Fitting a nanobody to a helical site on an LprI-like domain

This site asked a binder to do two chemical jobs at once: cover exposed nonpolar side chains on a largely helical surface, and accommodate the charges around them, mostly acidic but some basic. The target was a lysozyme inhibitor LprI-like N-terminal domain-containing protein from Gammaproteobacteria, possibly just one domain of it, and the binder was a 125-residue nanobody.

Target sequence: MQVLDQIKKQSQEYKQLERYQDIMKSQQLWKNFVDQECRNAGAYIGSPMYEFCPMQKYSERLEQLEEYLN

Starting nanobody: QVQLVESGGGSVQAGGSLRLSCVASGDTSSINVMGWFRQAPGKEREGVAALSTSSGSTYYADSVKGRFTVSLDNAKNTVYLQMNSLKPEDTALYYCAALARPPGSSHPLDYELYWGQGTQVTVSA

Backbone model:
Amino acid sequence: MQVLDQIKKQSQEYKQLERYQDIMKSQQLWKNFVDQECRNAGAYIGSPMYEFCPMQKYSERLEQLEEYLN
Amino acid sequence: QVQLVESGGGSVQAGGSLRLSCVASGDTSSINVMGWFRQAPGKEREGVAALSTSSGSTYYADSVKGRFTVSLDNAKNTVYLQMNSLKPEDTALYYCAALARPPGSSHPLDYELYWGQGTQVTVSA
């Protein structure tokens, strides 16, 4: 995601490597959560959700990550 | 890399119709889902409609079901949003979005979400 590249650049400018590393840890946990949640949605809500659930989750995550740039 | 360019926004009276278009270019073969989001002032961005590029399955938000239709022209890499029976509540900045799986991804659900710049839709009472 382009927002993660911007967070990386900003963290490098401020010499805050730990900030970027901590956010990337949350990003990995978030990806694992979305993987399971969207598999559940596809299996138990309906098969179109295998594709639409990730689109919704990535949209929400982008807004959350943008808060680090403001 | 995927680029999205929207068009078709404008002003219309309540009860009217508009058709939005979004042309995708770049690595379009990696796109799994194309769709539309909208954001009105003071509101959260919301998903409006989406279409799977492989299955043709569609999704609609409850607020637009029966009034909006999403469709795809594969030959032109263009997704459309036909908006009928427009209401003032439909006034928003409409964004095209594409969910893609870039080559070389190391995670099973390692998607990229691409956005257009948005096209304004204004519906007057």
């Amino acid at each position: 995601m382009q927002v993660l590249d911007q967070i990386k650049k900003q963290s490098q400018e401020y010499k805050q490597l730990e900030r970027y590393q901590d956010i990337m840890k949350s990003q990995q946990l978030w990806k694992n959560f979305v993987d399971q949640e969207c598999r559940n949605a596809g299996a138990y809500i309906g098969s179109p959700m295998y594709e639409f659930c990730p689109m919704q989750k990535y949209s929400e995550r982008l807004e959350q990550l943008e808060e680090y740039l403001n | 890399q995927v680029q999205l360019v929207e068009s078709g926004g404008g002003s219309v009276q309540a009860g009217g119709s508009l058709r939005l278009s979004c042309v995708a270019s770049g690595d379009t073969s990696s796109i799994n889902v194309m769709g539309w989001f909208r954001q009105a002032p003071g509101k959260e961005r919301e998903g409006v409609a989406a279409l799977s590029t492989s299955s043709g399955s569609t999704y609609y938000a409850d607020s637009v079901k029966g009034r909006f239709t999403v469709s795809l022209d594969n030959a032109k890499n263009t997704v459309y949003l036909q908006m009928n029976s427009l209401k003032p509540e439909d006034t928003a900045l409409y964004y095209c979005a594409a969910l893609a799986r870039p080559p070389g991804s190391s995670h099973p659900l390692d998607y990229e979400l691409y956005w257009g710049q948005g096209t304004q839709v204004t519906v007057s009472a």

Nothing was measured in a lab; every structure and every effect came from computational prediction. Residues were numbered sequentially along each chain, without an antibody numbering scheme.

In the starting model, the nanobody's three CDR loops and part of its framework covered target F52, P54, M55 and Y58, with target K31, D35, E51 and E63 around them. Each variant carried one or two replacements in the nanobody and was compared with the running best, initially the starting design.

1. The first variant was V33->L in CDR1, where valine rested against target E51, F52 and M55. Predicted affinity was lower. The model could not place this nanobody with confidence, so there were no new contacts to read. Leucine is longer and branches differently, and it may not have fitted the space that valine occupied.

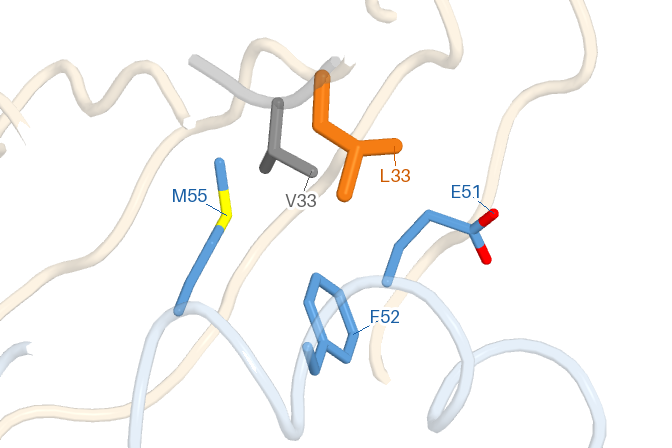
Nanobody V33->L beside target E51, F52 and M55, with the old side chain gray, the new one orange and the target's residues blue. Each close-up shows one of several predicted models, with close polar atoms joined by dashes; the text counts only contacts that most of the models share.

2. S54->P in CDR2 came with D110->Y in CDR3. The serine grazed target E51, and the aspartate formed a salt bridge with target K31. The predicted effect was strongly negative, and no reliable complex emerged. Proline may have distorted the loop, or tyrosine may have been a bulky substitute for a charge pair; the two could not be separated.

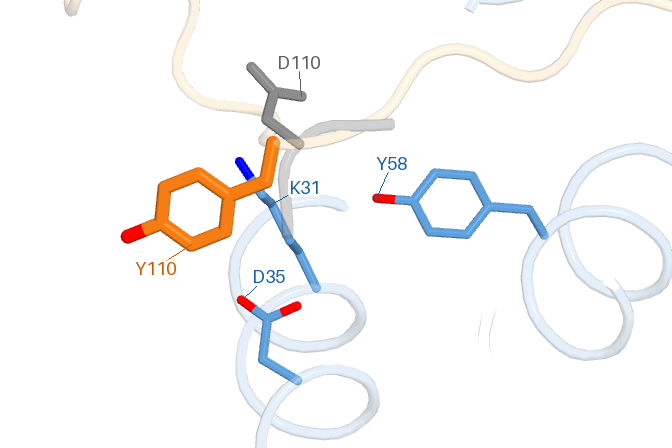
Nanobody D110->Y near target K31, D35 and Y58.

3. S54->A changed the same CDR2 serine, at the fringe of target E51. Predicted affinity was about the same. Alanine made no persistent contact with the target, which suggested that the serine hydroxyl contributed little. The starting design remained the running best.

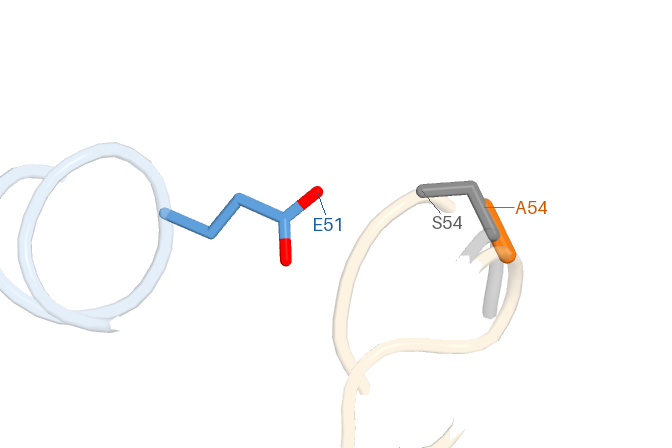
Nanobody S54->A near target E51.

4. L109->Q altered a CDR3 leucine that lay against target V34 and D35 and hydrogen-bonded through its backbone to target Y58. The predicted effect was neutral, and the replacement was not kept. Glutamine retained the D35 contact and the backbone bond but lost V34, while nanobody S54 gained a hydrogen bond to target E51. Position 109 apparently did not require a nonpolar side chain.

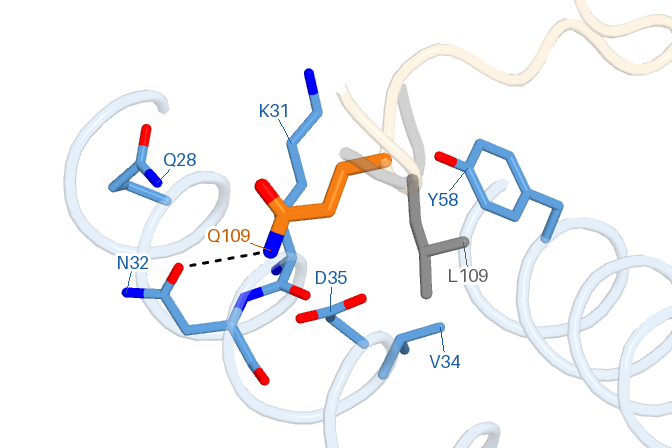
Nanobody L109->Q among target Q28, K31, N32, V34, D35 and Y58.

5. N32->L in CDR1 was paired with S57->D in CDR2. The asparagine brushed target E51, and the serine only skimmed target P48 and F52. Predicted affinity was higher, and both replacements entered the running best. Leucine stayed peripheral, whereas aspartate settled against P48 and F52. Elsewhere, nanobody R45 gained a backbone hydrogen bond with target E63, H107 let go of target K31 and N32, and E112 lost its bond to target M1. Closer packing by CDR2 was a possible reason, though this pair alone could not assign credit.

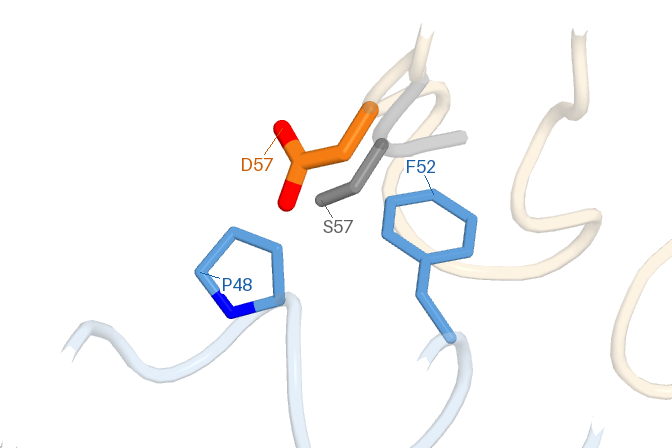
Nanobody S57->D beside target P48 and F52.

6. A50->I in CDR2 and A97->V in CDR3 enlarged two alanines, the first touching target F52 and the second just reaching target M55. The predicted effect was negative. Isoleucine contacted both target residues and valine met M55, but nanobody L113 lost M55 and W115 lost target S59. New polar links, from nanobody R45 to target E66 and E112 to target M1, did not compensate. Added bulk in the center may have displaced its neighbors.

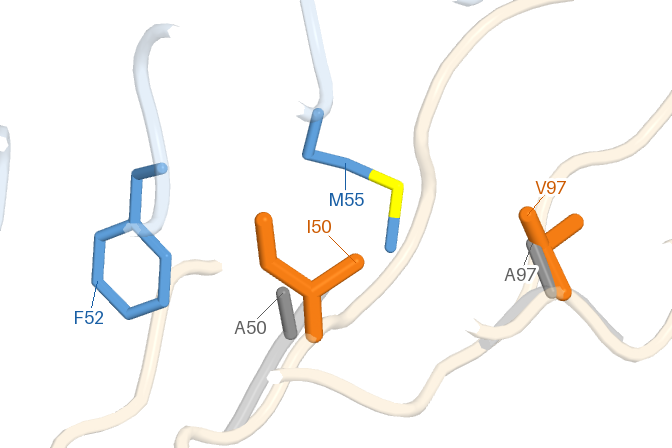
Nanobody A50->I and A97->V beside target F52 and M55.

7. G35->R in CDR1 accompanied S52->G in CDR2. The glycine lay just within reach of target M55, and the serine hydrogen-bonded to target E51. Predicted affinity was much lower, with no trustworthy binding arrangement. A large charged side chain beside the methionine could have been disruptive, as could removing the serine's hydrogen bond.

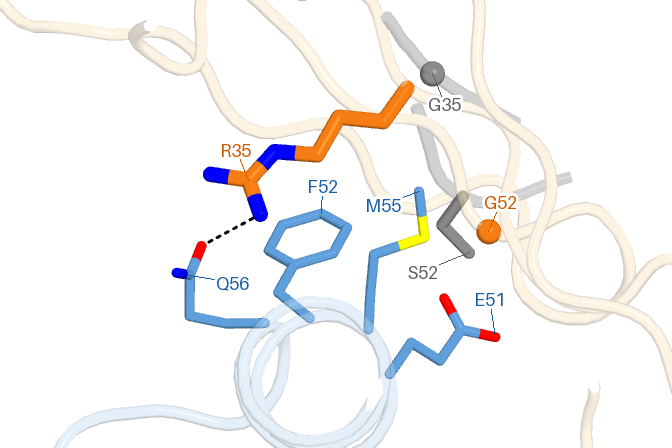
Nanobody G35->R and S52->G near target E51, F52, M55 and Q56.

8. D57->S restored the original serine in CDR2, where aspartate lay against target P48 and F52. This time predicted affinity was lower. Serine held on to P48 alone. Because nanobody L32 stayed in place, the comparison showed that aspartate itself was favored at 57, perhaps through its fit or its influence on the loop.

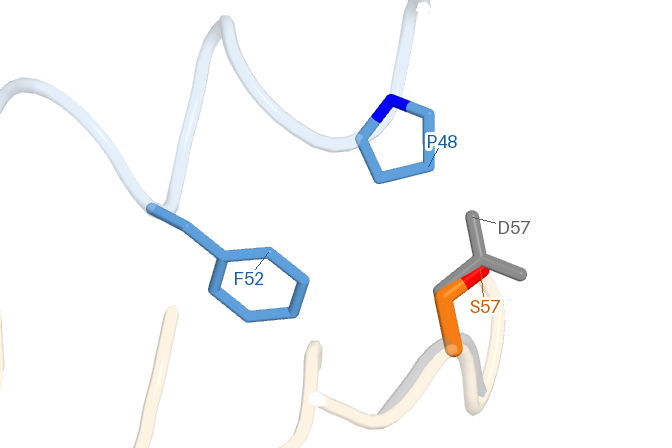
Nanobody D57->S beside target P48 and F52.

9. Two CDR2 replacements, S54->N and D57->R, changed the serine bordering target E51 and the aspartate against target P48 and F52. The predicted effect was large and negative, and the nanobody's placement became uncertain. Arginine might look suited to an acidic target, but it may have been too long for this spot. Asparagine could also have contributed.

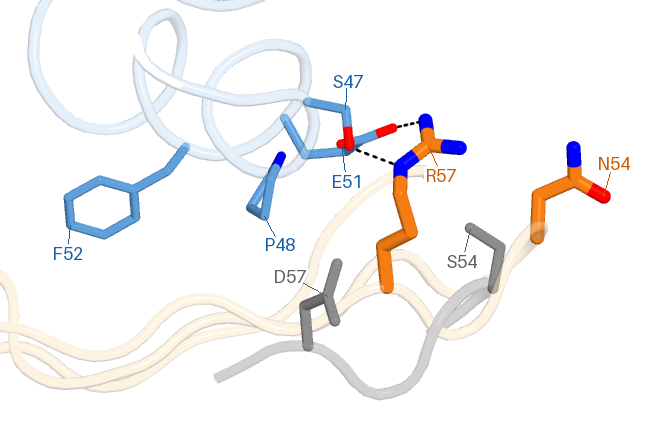
Nanobody D57->R and S54->N near target S47, P48, E51 and F52.

10. H107->D changed a CDR3 histidine that had no lasting target contact in the running best. The predicted effect was positive, and D107 was carried forward. It formed a salt bridge with target K31, although it also sat near the like-charged target D35. Nanobody R45 gained hydrogen bonds to target S59 and packing with E63, while L109 lost its backbone bond to target Y58. The attraction to the lysine probably outweighed the nearby repulsion.

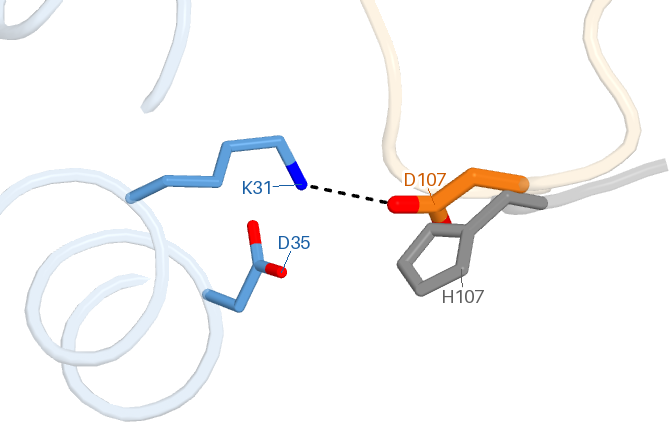
Nanobody H107->D beside target K31 and D35.

11. D107->G and D110->Q removed two CDR3 charges. D107 had paired with target K31, while D110 now only skirted target K31 and Y58. Predicted affinity was lower. Glycine made no stable contact, glutamine merely grazed K31, and nanobody R45 lost its recently gained contacts with target S59 and E63. Leaving the lysine without an acidic partner was a likely cause, though neither replacement was isolated.

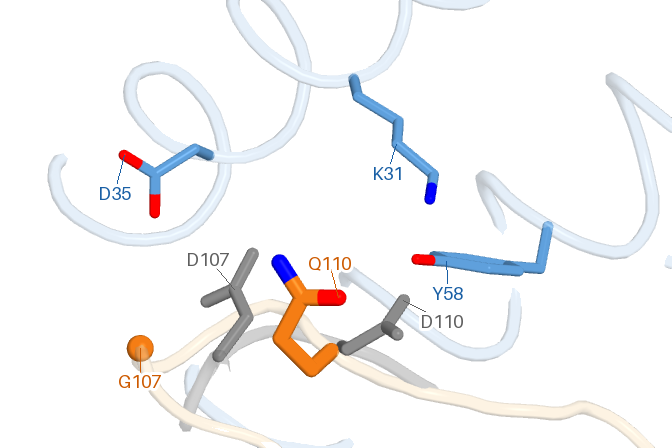
Nanobody D110->Q and D107->G near target K31, D35 and Y58.

12. L51->I in CDR2 joined D110->E in CDR3. The leucine had slight contact with target F52, and the aspartate with target K31 and Y58. Predicted affinity was essentially unchanged, so neither was kept. Both new residues made the same faint contacts, while hydrogen bonds from nanobody R45 to target S59 and from the L109 backbone to target K31 disappeared. Conservative changes at these margins seemed tolerable.

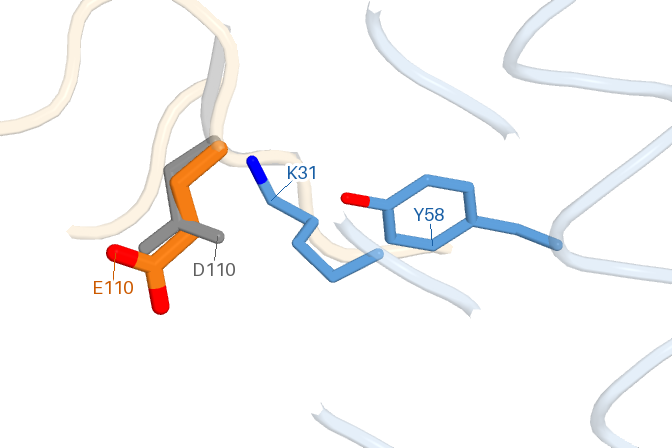
Nanobody D110->E near target K31 and Y58.

13. L51->I was then made alone, again at the edge of target F52. The predicted effect was neutral, and the running best stood. Isoleucine touched F52 just as lightly, and nanobody R45 again lost a hydrogen bond to target S59. Two nonpolar isomers were apparently interchangeable with so little target contact.

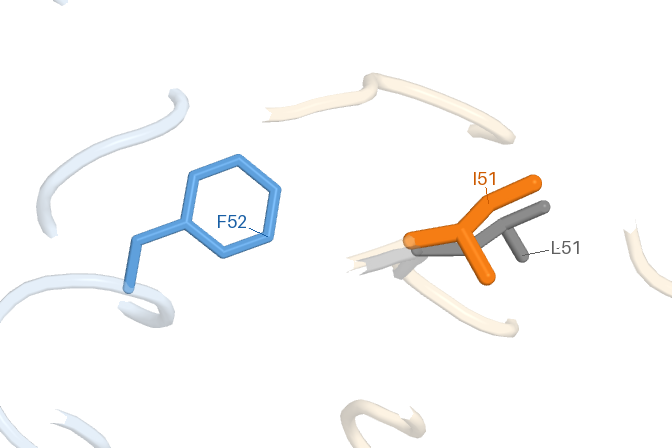
Nanobody L51->I near target F52.

14. L51->I was next combined with P102->I in CDR3. The leucine grazed target F52, and the proline had no consistent target contact. Predicted affinity was higher, and both joined the running best. Neither isoleucine added a contact, so the interface did not explain the gain. Since L51->I alone had been neutral, P102->I was implicated, at least alongside I51. Releasing proline's backbone constraint may have helped CDR3 settle.

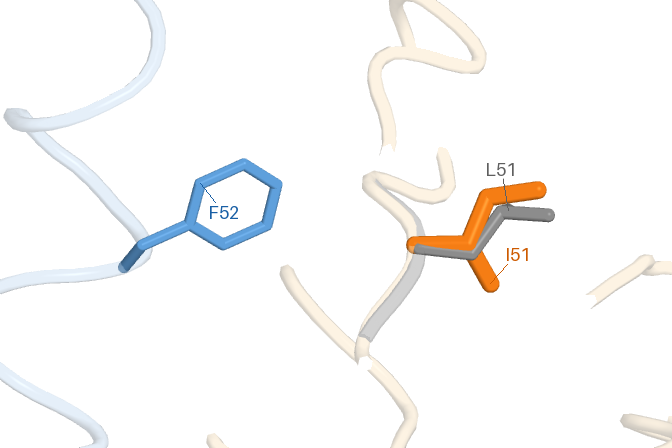
Nanobody L51->I near target F52.

15. D57->S and D107->H returned two positions to their starting residues, changing the aspartate against target P48 and F52 and the one bridging to target K31. The predicted effect was negative. Histidine only brushed target K31 and D35, and nanobody Y111 lost its backbone bond to target Y58. The missing salt bridge probably mattered. Serine retained both P48 and F52 here, so those contacts alone did not account for the preference for aspartate at 57.

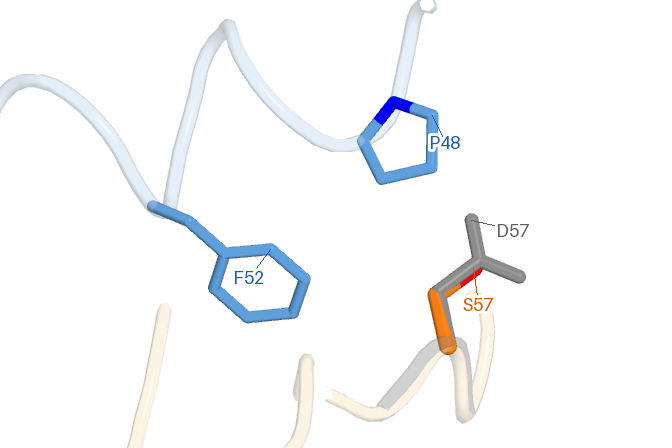
Nanobody D57->S beside target P48 and F52.

16. D57->P and D107->R changed the same aspartates, partners of target P48 and F52 and of target K31, respectively. Predicted affinity was far lower. Proline kept both contacts, but arginine only skimmed target Q28 and D35, and nanobody L109 lost its backbone bond to K31. A positive charge in place of the lysine's partner was plausibly unfavorable, and proline may also have strained CDR2.

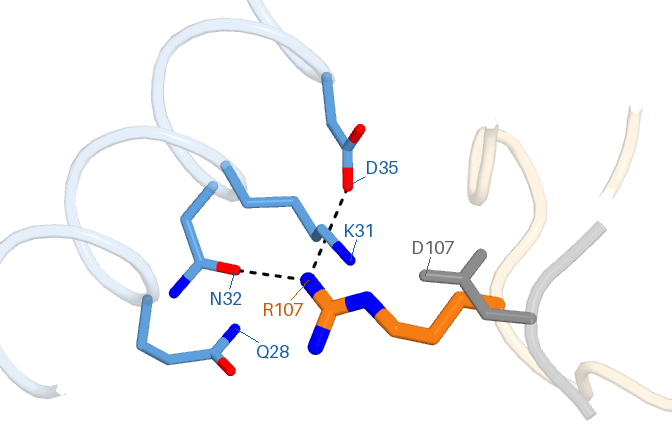
Nanobody D107->R among target Q28, K31, N32 and D35.

17. A50->S in CDR2 came with L113->Y in CDR3. The alanine touched target F52, and the leucine nestled against target M55, Y58 and S59. The predicted effect was strongly negative, and the model found no dependable way to seat the nanobody. Both replacements put hydroxyls into largely nonpolar packing, and tyrosine added bulk; either could have been responsible.

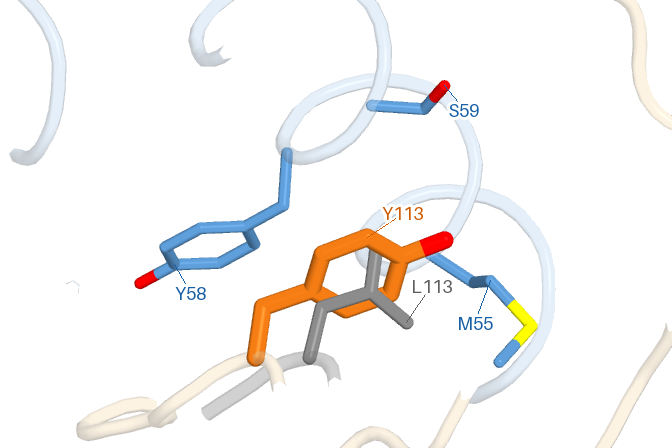
Nanobody L113->Y beside target M55, Y58 and S59.

18. D110->E lengthened a CDR3 aspartate that, in the current running best, again formed a salt bridge with target K31. Predicted affinity stayed about level, and aspartate was retained. Glutamate lay against K31 without the bridge, and nanobody L109 lost its backbone bond to that lysine. With nanobody D107 still present, a second bridge may have been dispensable.

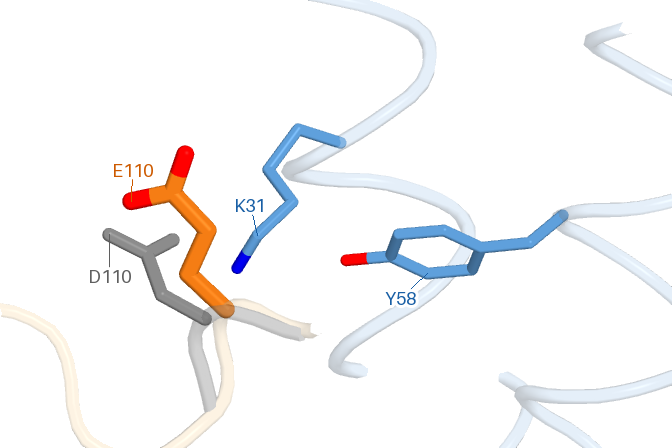
Nanobody D110->E near target K31 and Y58.

19. S52->G in CDR2 was paired with Y111->I in CDR3. The serine hydrogen-bonded to target E51; the tyrosine covered target P54 and Y58 and bonded to Y58 through its backbone. Predicted affinity was much lower. Glycine only grazed target E51 and F52, and isoleucine kept just the packing with Y58. Nanobody S55 picked up a bond to E51, but D57 moved close to that like charge, while D107 moved away from target D35. Losing the aromatic cover, the serine's bond or both probably explained the drop.

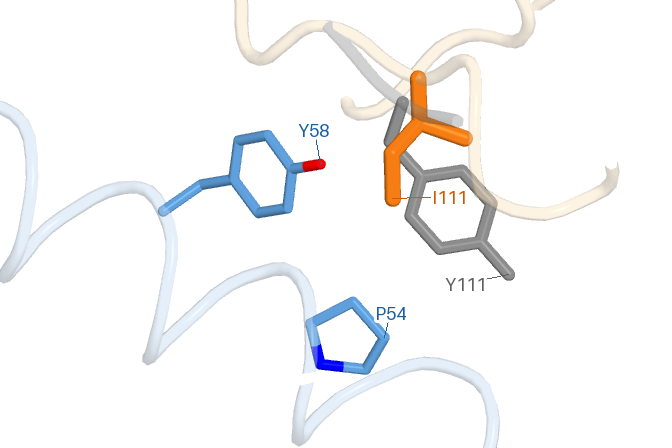
Nanobody Y111->I beside target P54 and Y58.

The best design overall was variant 14, carrying N32->L, L51->I, S57->D, P102->I and H107->D. Its predicted affinity was much higher than that of the starting design, and its interface was modelled with confidence.

Final nanobody: QVQLVESGGGSVQAGGSLRLSCVASGDTSSILVMGWFRQAPGKEREGVAAISTSSGDTYYADSVKGRFTVSLDNAKNTVYLQMNSLKPEDTALYYCAALARIPGSSDPLDYELYWGQGTQVTVSA

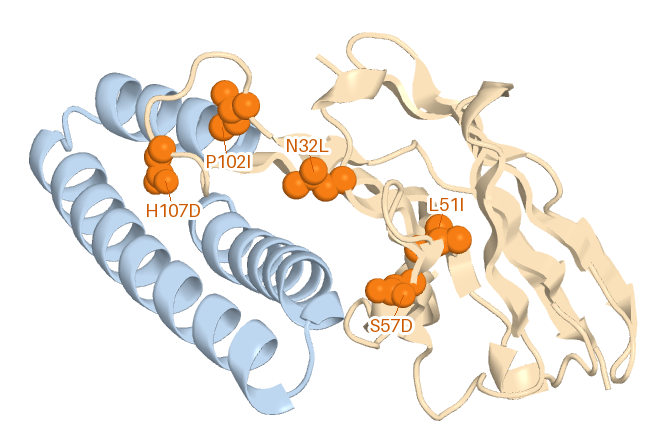
The whole final complex, with the target pale blue, the nanobody pale orange and the side chains that differ from the start as orange spheres.

The predictions favored a close-fitting, largely nonpolar center. Nanobody V33, A50 and Y59 met target F52, while F37, L99, Y111, L113 and W115 covered the stretch of target P54, M55, Y58, S59 and L62. Small side chains at 33, 35, 50 and 97, an aromatic at 111 and leucine at 113 were the safer choices, although only V33 was tested alone and F37, Y59, L99 and W115 were never varied.

Around that center, the predictions favored aspartate at nanobody 107 to pair with target K31 and aspartate at 57 against target P48 and F52, each supported by a single replacement. Nanobody S52 supplied a hydrogen bond to target E51, and the unvaried R45 a salt bridge to target E63. Isoleucine at 102 appeared helpful without touching the target, and there was room for alanine at 54, glutamine at 109 and glutamate at 110. The changes to avoid, judging mostly from paired replacements, were extra bulk or polarity in the center, glycine at 52, proline at 54 or 57, and arginine at 57 or 107, however acidic the target looked overall.